The target is a bacterial gamma-glutamylcyclotransferase AIG2-like domain-containing protein, or possibly one domain of it: MQRLFVYGSLGPGRPNEHLMQKIGGQWQAASLRGRLLEKGWGAGMGFPGLAIDADGEEIHGHVFVSDRLAEHWPALDEFEGSEYRRVATRVTLADGAQVDAYVYALRD

The starting binder is a nanobody, numbered sequentially rather than by an antibody scheme: EVQLVESGGGVVQPGGSLRLSCVASRITSSLKHMAWYRQTPGNQRDWLATIFGKGSTLYADSVKGRFTVSRDNAKNTVYLQMNSLRPEDTALYYCRDLRRNYWGQGTLVTVSS

The predicted pose of the binder on its target:
């Protein structure tokens, strides 16, 4: 799977986008259901952490699509750190299509 | 509270080398994921290089092969070794903590004959 749903500092126009730009890929607007909580190191930068929850609110973000993600998952896992976990989920694109993507959600 | 302090800037001739340092002022706060940027007047800060906590590195194409980022965790310090300097490398150089979004004050590098 060559997709990452991004809702925090790695996103387009955001402080850590350069890490995704170095990987190389394309952004697509997307959403998933969950809750944003004031937890994780991103919260201190203004980016609350995600808890996936089908009964939660619609969380807007972007899917980063790249065939090169496979070689960079270890670096992204290290960057996000132990407060988050990379999990597979389904996200809704702007046209309503659902696709599989990874996301960094709060651990616990 | 963590403060970042850059040092090592100065005036150098084209082709010369400089090593910049970035140190955290509080002893108990270890540096994790750090990056170097530079800025010229009237422009946005340009990302140059990143070093992760475990030591892997990324470089912007404009500096790859000439600049090397490194770390000394015992000194809580990150370095930028700049070789083969060119007049276009003249800028104010900043370090940044990527997870906490802390910036230093910058250190000036001037490359001129």
């Amino acid at each position: 799977m060559q997709r990452l749903f991004v809702y925090g500092s790695l996103g387009p126009g955001r402080p850590n986008e350069h890490l995704m730009q170095k990987i190389g890929g394309q952004w697509q607007a997307a959403s998933l259901r969950g809750r944003l909580l004031e937890k994780g190191w991103g919260a201190g930068m203004g980016f609350p952490g995600l808890a996936i929850d089908a009964d939660g609110e619609e969380i807007h973000g972007h899917v980063f699509v790249s065939d090169r993600l496979a070689e960079h998952w270890p670096a992204l896992d290290e960057f996000e750190g132990s407060e988050y976990r990379r999990v597979a989920t389904r996200v809704t694109l702007a046209d309503g299509a659902q696709v599989d993507a990874y996301v960094y959600a709060l651990r616990d | 509270e963590v403060q970042l302090v850059e040092s090592g800037g100065g005036v150098v001739q084209p082709g010369g080398s400089l090593r910049l340092s970035c140190v955290a002022s509080r002893i108990t706060s270890s540096l994790k994921h750090m990056a170097w940027y530079r800025q010229t007047p009237g422009n946005q800060r340009d990302w140059l290089a990143t070093i992760f906590g475990k030591g892997s590195t990324l470089y912007a194409d404009s500096v790859k092969g000439r600049f090397t980022v490194s770390r000394d965790n015992a000194k809580n310090t990150v370095y930028l070794q700049m070789n083969s300097l060119r007049p276009e490398d003249t800028a104010l150089y900043y370090c940044r903590d990527l997870r906490r979004n802390y910036w230093g004050q910058g250190t000036l590098v001037t490359v001129s004959s």

Every structure and outcome here is a computational prediction, and none comes from an assay.

Let's look at the site. The binder's CDR2 loop meets a helical surface bearing the target's L19, K22, E78 and F79. Its CDR3 loop reaches the target's P15, N16, W41 and M45, and also meets E78 and F79. From the binder's framework, W47 rests against the target's H18 and K22, and D61 forms a salt bridge with K22. This design is our first running best.

## Step 1: positions 50 and 99

When T to D at position 50 and R to Y at position 99 are introduced, predicted binding is greatly weakened, and we keep the starting design. No reliable pose emerges. The binder's T50 only grazes the target's H18 and L19, while R99 lies against W41 and F79 and hydrogen-bonds to the backbone of E78 and F79. Burying a charge near L19 could be costly, as could losing arginine's bonds, and we cannot separate the two.

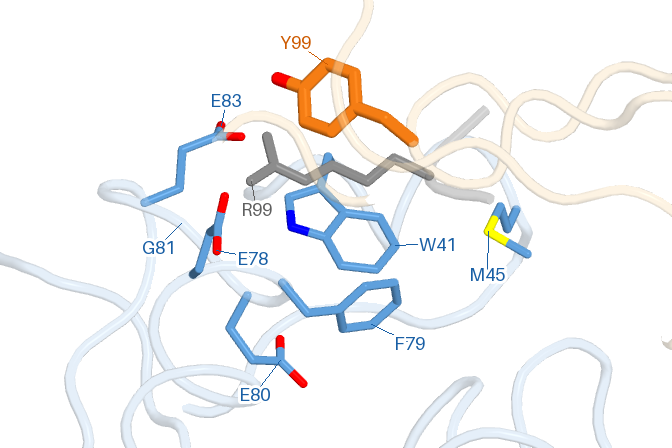
R to Y at position 99, overlaid on the earlier pose near the target's W41, E78 and F79, with the old side chain gray, the new one orange and target residues blue. Here and below, any dashes link polar atoms that lie close in one sampled model; the text counts only contacts that most of the models share.

## Step 2: position 56

The variant with S to T at position 56 is predicted to associate more readily, and becomes the running best. Both residues merely brush the target's E78, and the binder's L58 loses its packing against K22, so the contacts don't explain the gain. Threonine's branched side chain may steady CDR2.

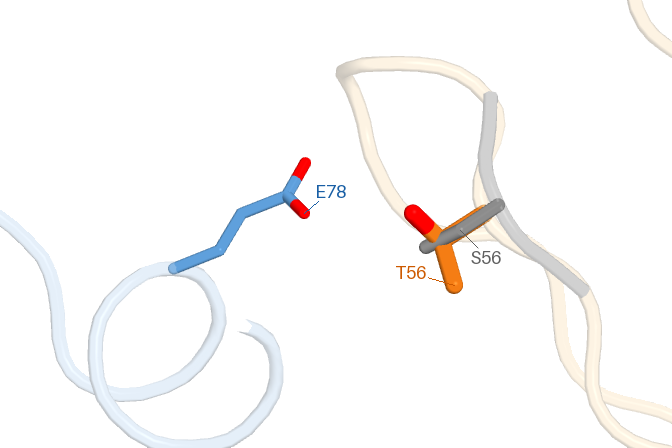
S to T at position 56, beside the target's E78.

## Step 3: positions 53 and 58

For G to S at position 53 with L to W at position 58, the computed outcome is positive, and we carry both forward. In CDR2, the binder's L58 hardly reaches the target's L19 and K22, whereas W58 spreads across L19, K22, I23, H72 and A75. A broad indole ring plausibly suits this largely nonpolar patch.

S53 makes a backbone hydrogen bond to the target's E78, which glycine only skimmed. The binder's H33 also gains a bond to the F79 backbone, and T50 settles against L19. For now, the replacements share the credit.

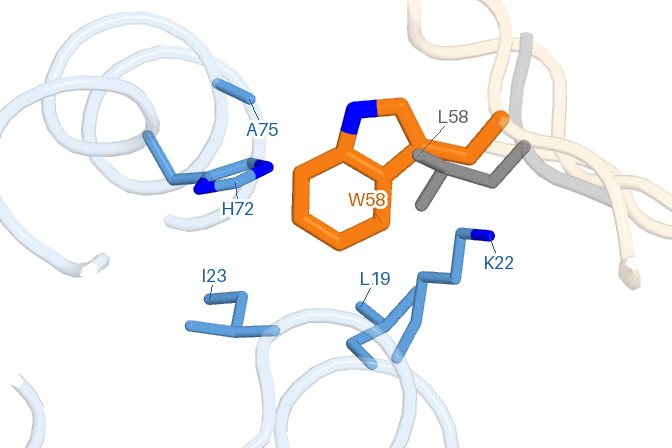
L to W at position 58, among the target's L19, K22, I23, H72 and A75.

## Step 4: positions 33 and 53

Introduced together, H to N at position 33 and S to G at position 53 are a predicted improvement, giving a new running best. In CDR1, the binder's H33 touches the target's E78 and F79 and bonds to their backbone, while N33 keeps only the contact with F79. G53 gives up serine's backbone bond, and the binder's L98 leaves the target's H18.

These losses don't account for a gain. Still, serine 53 proves dispensable here, which suggests that tryptophan mattered more in the previous step.

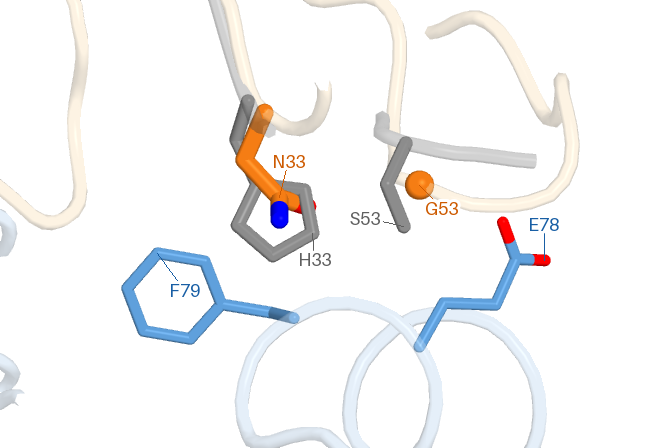
H to N at position 33 and S to G at position 53, near the target's E78 and F79.

## Step 5: position 58

When W to E at position 58 is introduced, modelled binding is sharply weakened, so tryptophan stays. Glutamate makes only glancing contact with the target's L19, K22, H72 and A75, and misses I23. You might expect it to pair with K22, but no salt bridge appears. This patch seems to want nonpolar coverage.

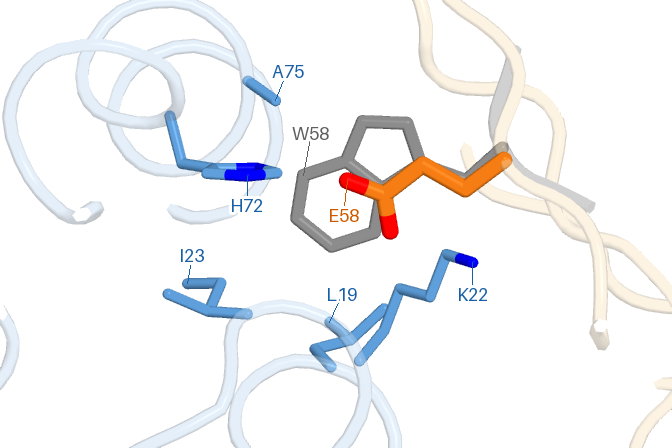
W to E at position 58, facing the target's L19, K22, I23, H72 and A75.

## Step 6: position 98

The variant with L to I at position 98 is expected to associate far less readily, and we keep leucine. Both CDR3 residues make a backbone hydrogen bond to the target's N16 and lean on F79. Elsewhere, the binder's G55 loses its backbone bond to E78. The local contacts don't explain so large a drop, though branching closer to the backbone may strain the fit.

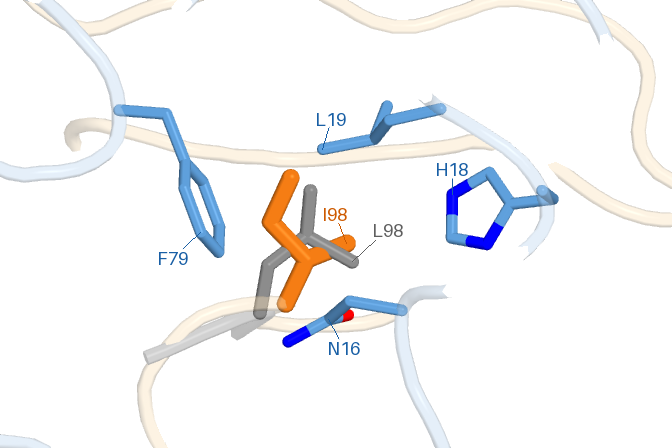
L to I at position 98, near the target's N16, H18, L19 and F79.

## Step 7: positions 56 and 98

For T to S at position 56 with L to F at position 98, the computed outcome is strongly negative, and neither is kept. The whole pose shifts. The binder's T56, by now hydrogen-bonded to the target's E78 through backbone and side chain, gives way to a serine over at P15 and N16. Position 98 moves from N16 and F79 to W41 and M45. The binder's W47 loses K22, and F52 loses L19 and A75. Perhaps phenylalanine is too bulky, but this step also undoes an earlier gain.

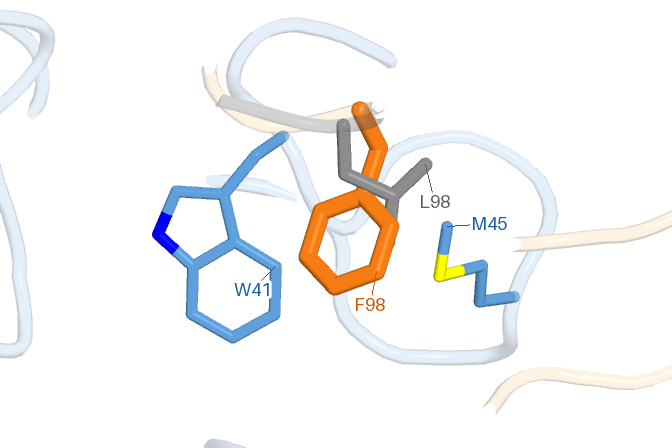
L to F at position 98, by the target's W41 and M45, with the old binder overlaid on the new pose.

## Step 8: position 54

Introduced into this binder, K to Y at position 54 is a predicted setback, so lysine remains. Either CDR2 residue lies against the target's E78 and bonds to it through the backbone. With contacts unchanged, one possible reason is the loss of a positive charge near that glutamate.

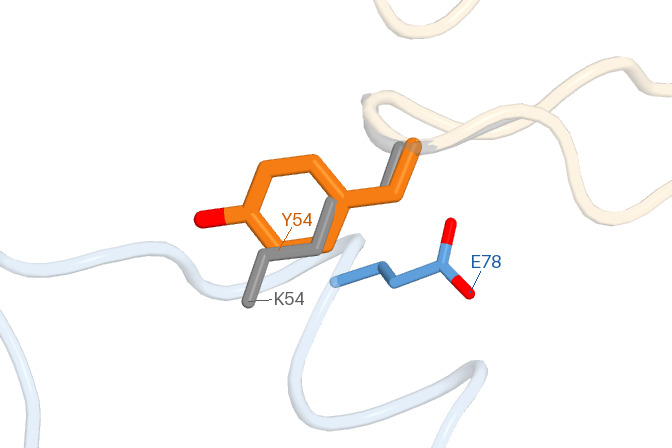
K to Y at position 54, beside the target's E78.

## Step 9: positions 52 and 58

When F to W at position 52 and W to V at position 58 are introduced, predicted binding is severely weakened, and both are dropped. The variant has no dependable pose. In the running best, the binder's F52 nestles among the target's L19, A75, E78 and F79. Tryptophan may crowd that space, valine may leave the neighboring patch uncovered, or both.

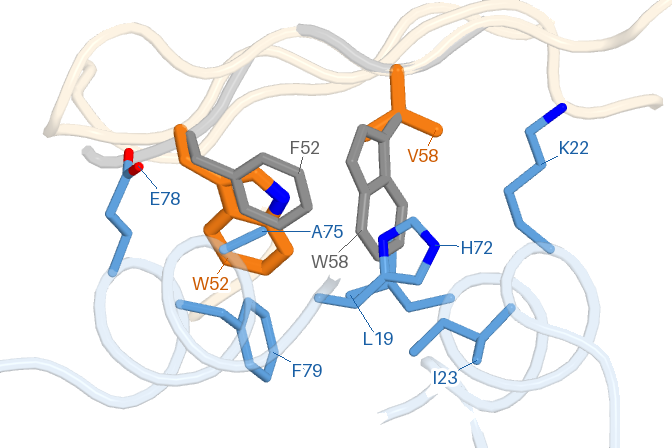
F to W at position 52 and W to V at position 58, overlaid on the earlier pose near the target's L19, K22, A75 and F79.

## Step 10: positions 33 and 55

The variant with N to F at position 33 and G to D at position 55 is modelled to associate much less readily, and we set it aside. The binder's F33 touches the target's E78 as well as F79, but D55 loses glycine's backbone bond to E78 and finds no lasting partner. The binder's F52 and K54 stop packing against E78, and T56 loses its side-chain bond there.

New contacts, from the binder's T50 to H18 and R99 to F79, don't compensate. Aspartate may repel E78 or distort the turn, though phenylalanine could also contribute.

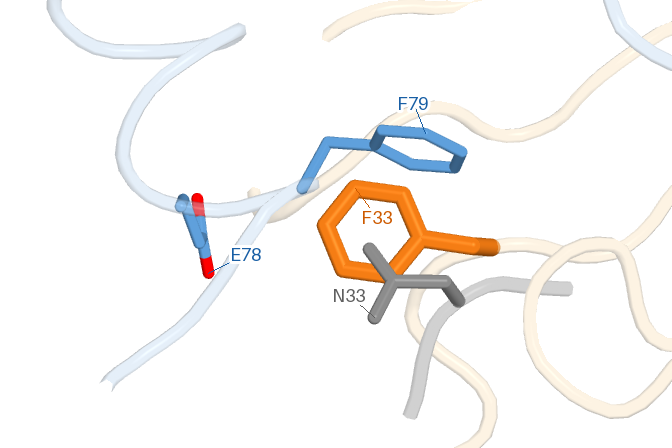
N to F at position 33, near the target's E78 and F79.

## Step 11: positions 58 and 59

For W to Y at position 58 with Y to W at position 59, the computed outcome is heavily negative, and the running best stands. The binder's Y58 covers much of the old patch and hydrogen-bonds to the target's H72, but misses I23. Position 59 keeps its backbone bond to K22, while G55 and T56 lose bonds to E78. Either replacement could be unsettling CDR2.

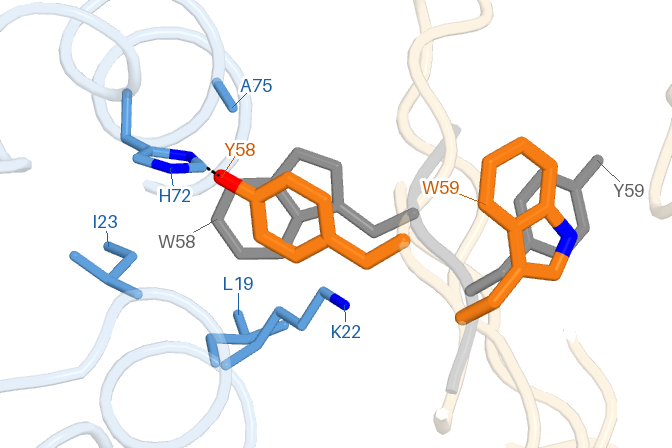
W to Y at position 58 and Y to W at position 59, near the target's L19, K22, I23, H72 and A75.

## Step 12: positions 56 and 99

Introduced together, T to M at position 56 and R to W at position 99 are a neutral change for predicted binding, and are not adopted. The binder's M56 trades hydrogen bonds to the target's E78 for packing against P74, A75 and E78. W99 keeps arginine's contact with W41 and adds packing on F79 and G81, retaining the bond to the F79 backbone but not to E78. The binder's N33 also bonds to the F79 backbone. Added packing may offset lost polar contacts.

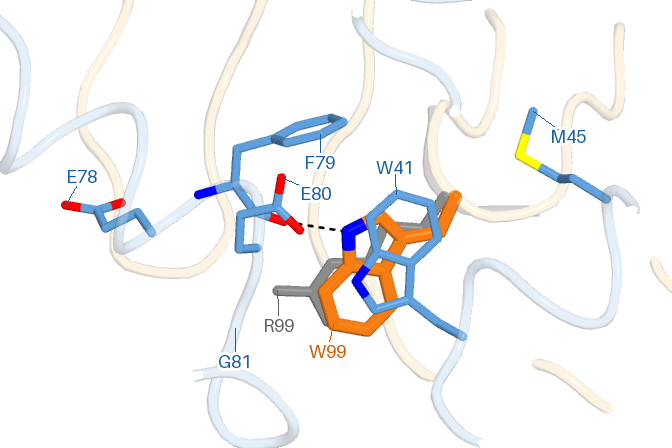
R to W at position 99, near the target's W41, F79 and G81.

## Step 13: positions 96 and 99

When R to M at position 96 and R to H at position 99 are introduced, predicted binding is improved, and this becomes the running best. The binder's M96 scarcely touches the target's P15 and N16, where arginine made hydrogen bonds. H99 gives up the bond to the E78 backbone and keeps the one to F79, while packing against W41 and F79 and hydrogen-bonding to W41.

The binder's Y37 now meets the target's H18, L98 packs against N16, and N101 reaches P15. Removing two long, charged side chains may let this face sit closer, but neither replacement is tested alone.

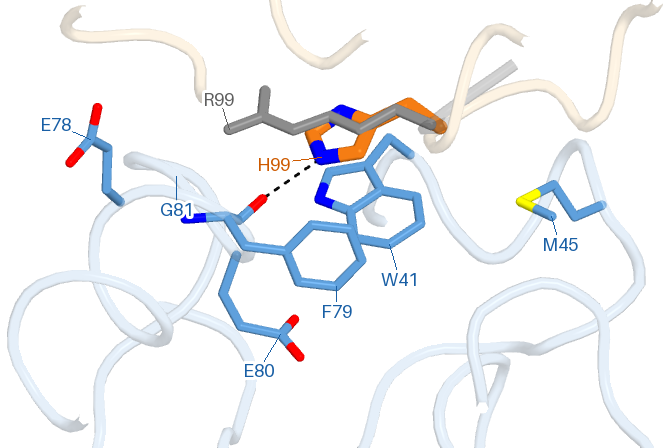
R to H at position 99, near the target's W41 and F79.

## Step 14: positions 52 and 98

The variant with F to K at position 52 and L to T at position 98 is predicted to associate far less readily, and is discarded. No convincing pose is found. Both original residues rest on the target's F79. Lysine would put a charge among L19, A75 and F79, and threonine offers less nonpolar surface than leucine, so either could be responsible.

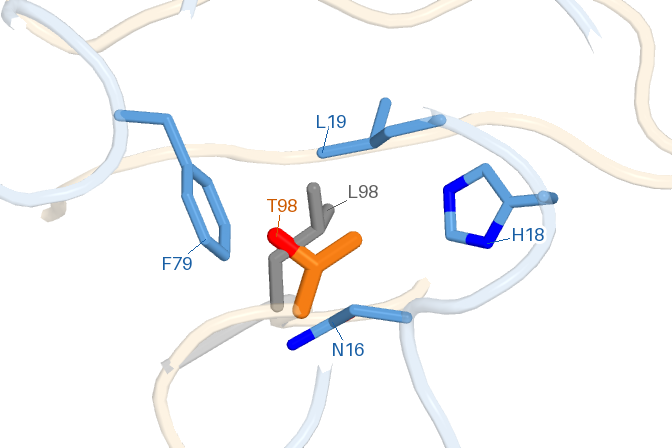
L to T at position 98, overlaid on the earlier pose near the target's N16, H18 and F79.

## Step 15: positions 52 and 98 again

For F to R at position 52 with L to W at position 98, the computed outcome is strongly negative, and we keep neither. Again the pose is unresolved. Arginine could in principle pair with the target's E78, but would likely be partly buried. Tryptophan may overfill leucine's space between the target's N16 and F79.

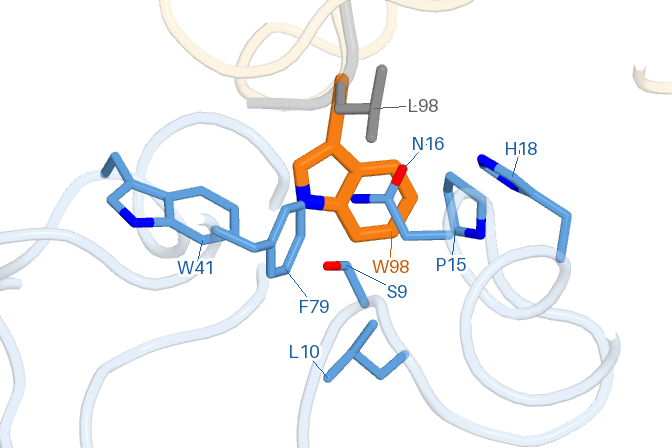
L to W at position 98, overlaid on the earlier pose near the target's P15, N16, H18 and F79.

## Step 16: position 52

Introduced into this binder, F to H at position 52 is a major predicted setback, so phenylalanine stays. This replacement alone is enough to leave no trustworthy pose. Histidine is aromatic, but smaller and more polar, which suggests that the space among the target's L19, A75, E78 and F79 needs a well-fitted hydrophobic ring.

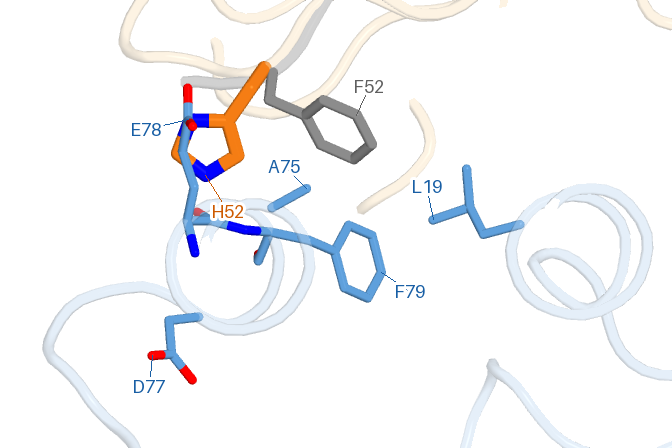
F to H at position 52, overlaid on the earlier pose near the target's L19, A75, E78 and F79.

That leaves the design from step 13 as the best overall: EVQLVESGGGVVQPGGSLRLSCVASRITSSLKNMAWYRQTPGNQRDWLATIFGKGTTWYADSVKGRFTVSRDNAKNTVYLQMNSLRPEDTALYYCMDLHRNYWGQGTLVTVSS

It carries H to N at position 33, S to T at position 56, L to W at position 58, R to M at position 96 and R to H at position 99. Its predicted binding is far better than that of the start, and its interface is modelled with confidence.

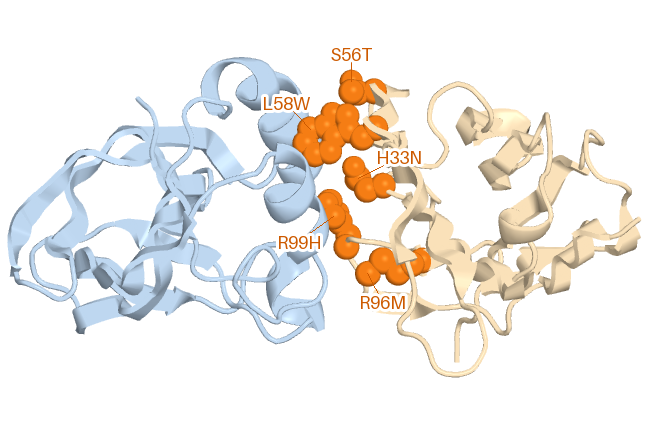
The whole final complex, with the target pale blue, the binder pale orange and the side chains that differ from the start as orange spheres.

So what does this target want? The predictions favor hydrophobic side chains of particular shapes on the binder: phenylalanine at 52 between the target's L19 and F79, tryptophan at 58 across the patch from L19 to A75, and leucine at 98 against N16 and F79. Around the target's E78, they favor K54, G55 and T56, which supply hydrogen bonds largely through their backbone. Beside W41 and F79, they favor histidine at 99, at least when paired with methionine at 96. The binder's W47, Y59 and D61 hold the target's K22 in the final model, although W47 and D61 are never varied.

The predictions argue against a polar ring at 52, an acid at 58 and losing the lysine at 54. Less certainly, since they come in paired replacements, they disfavor acids at 50 and 55 and charges at 52. Even conservative replacements call for care: isoleucine at 98 keeps leucine's contacts, yet its predicted binding is far weaker.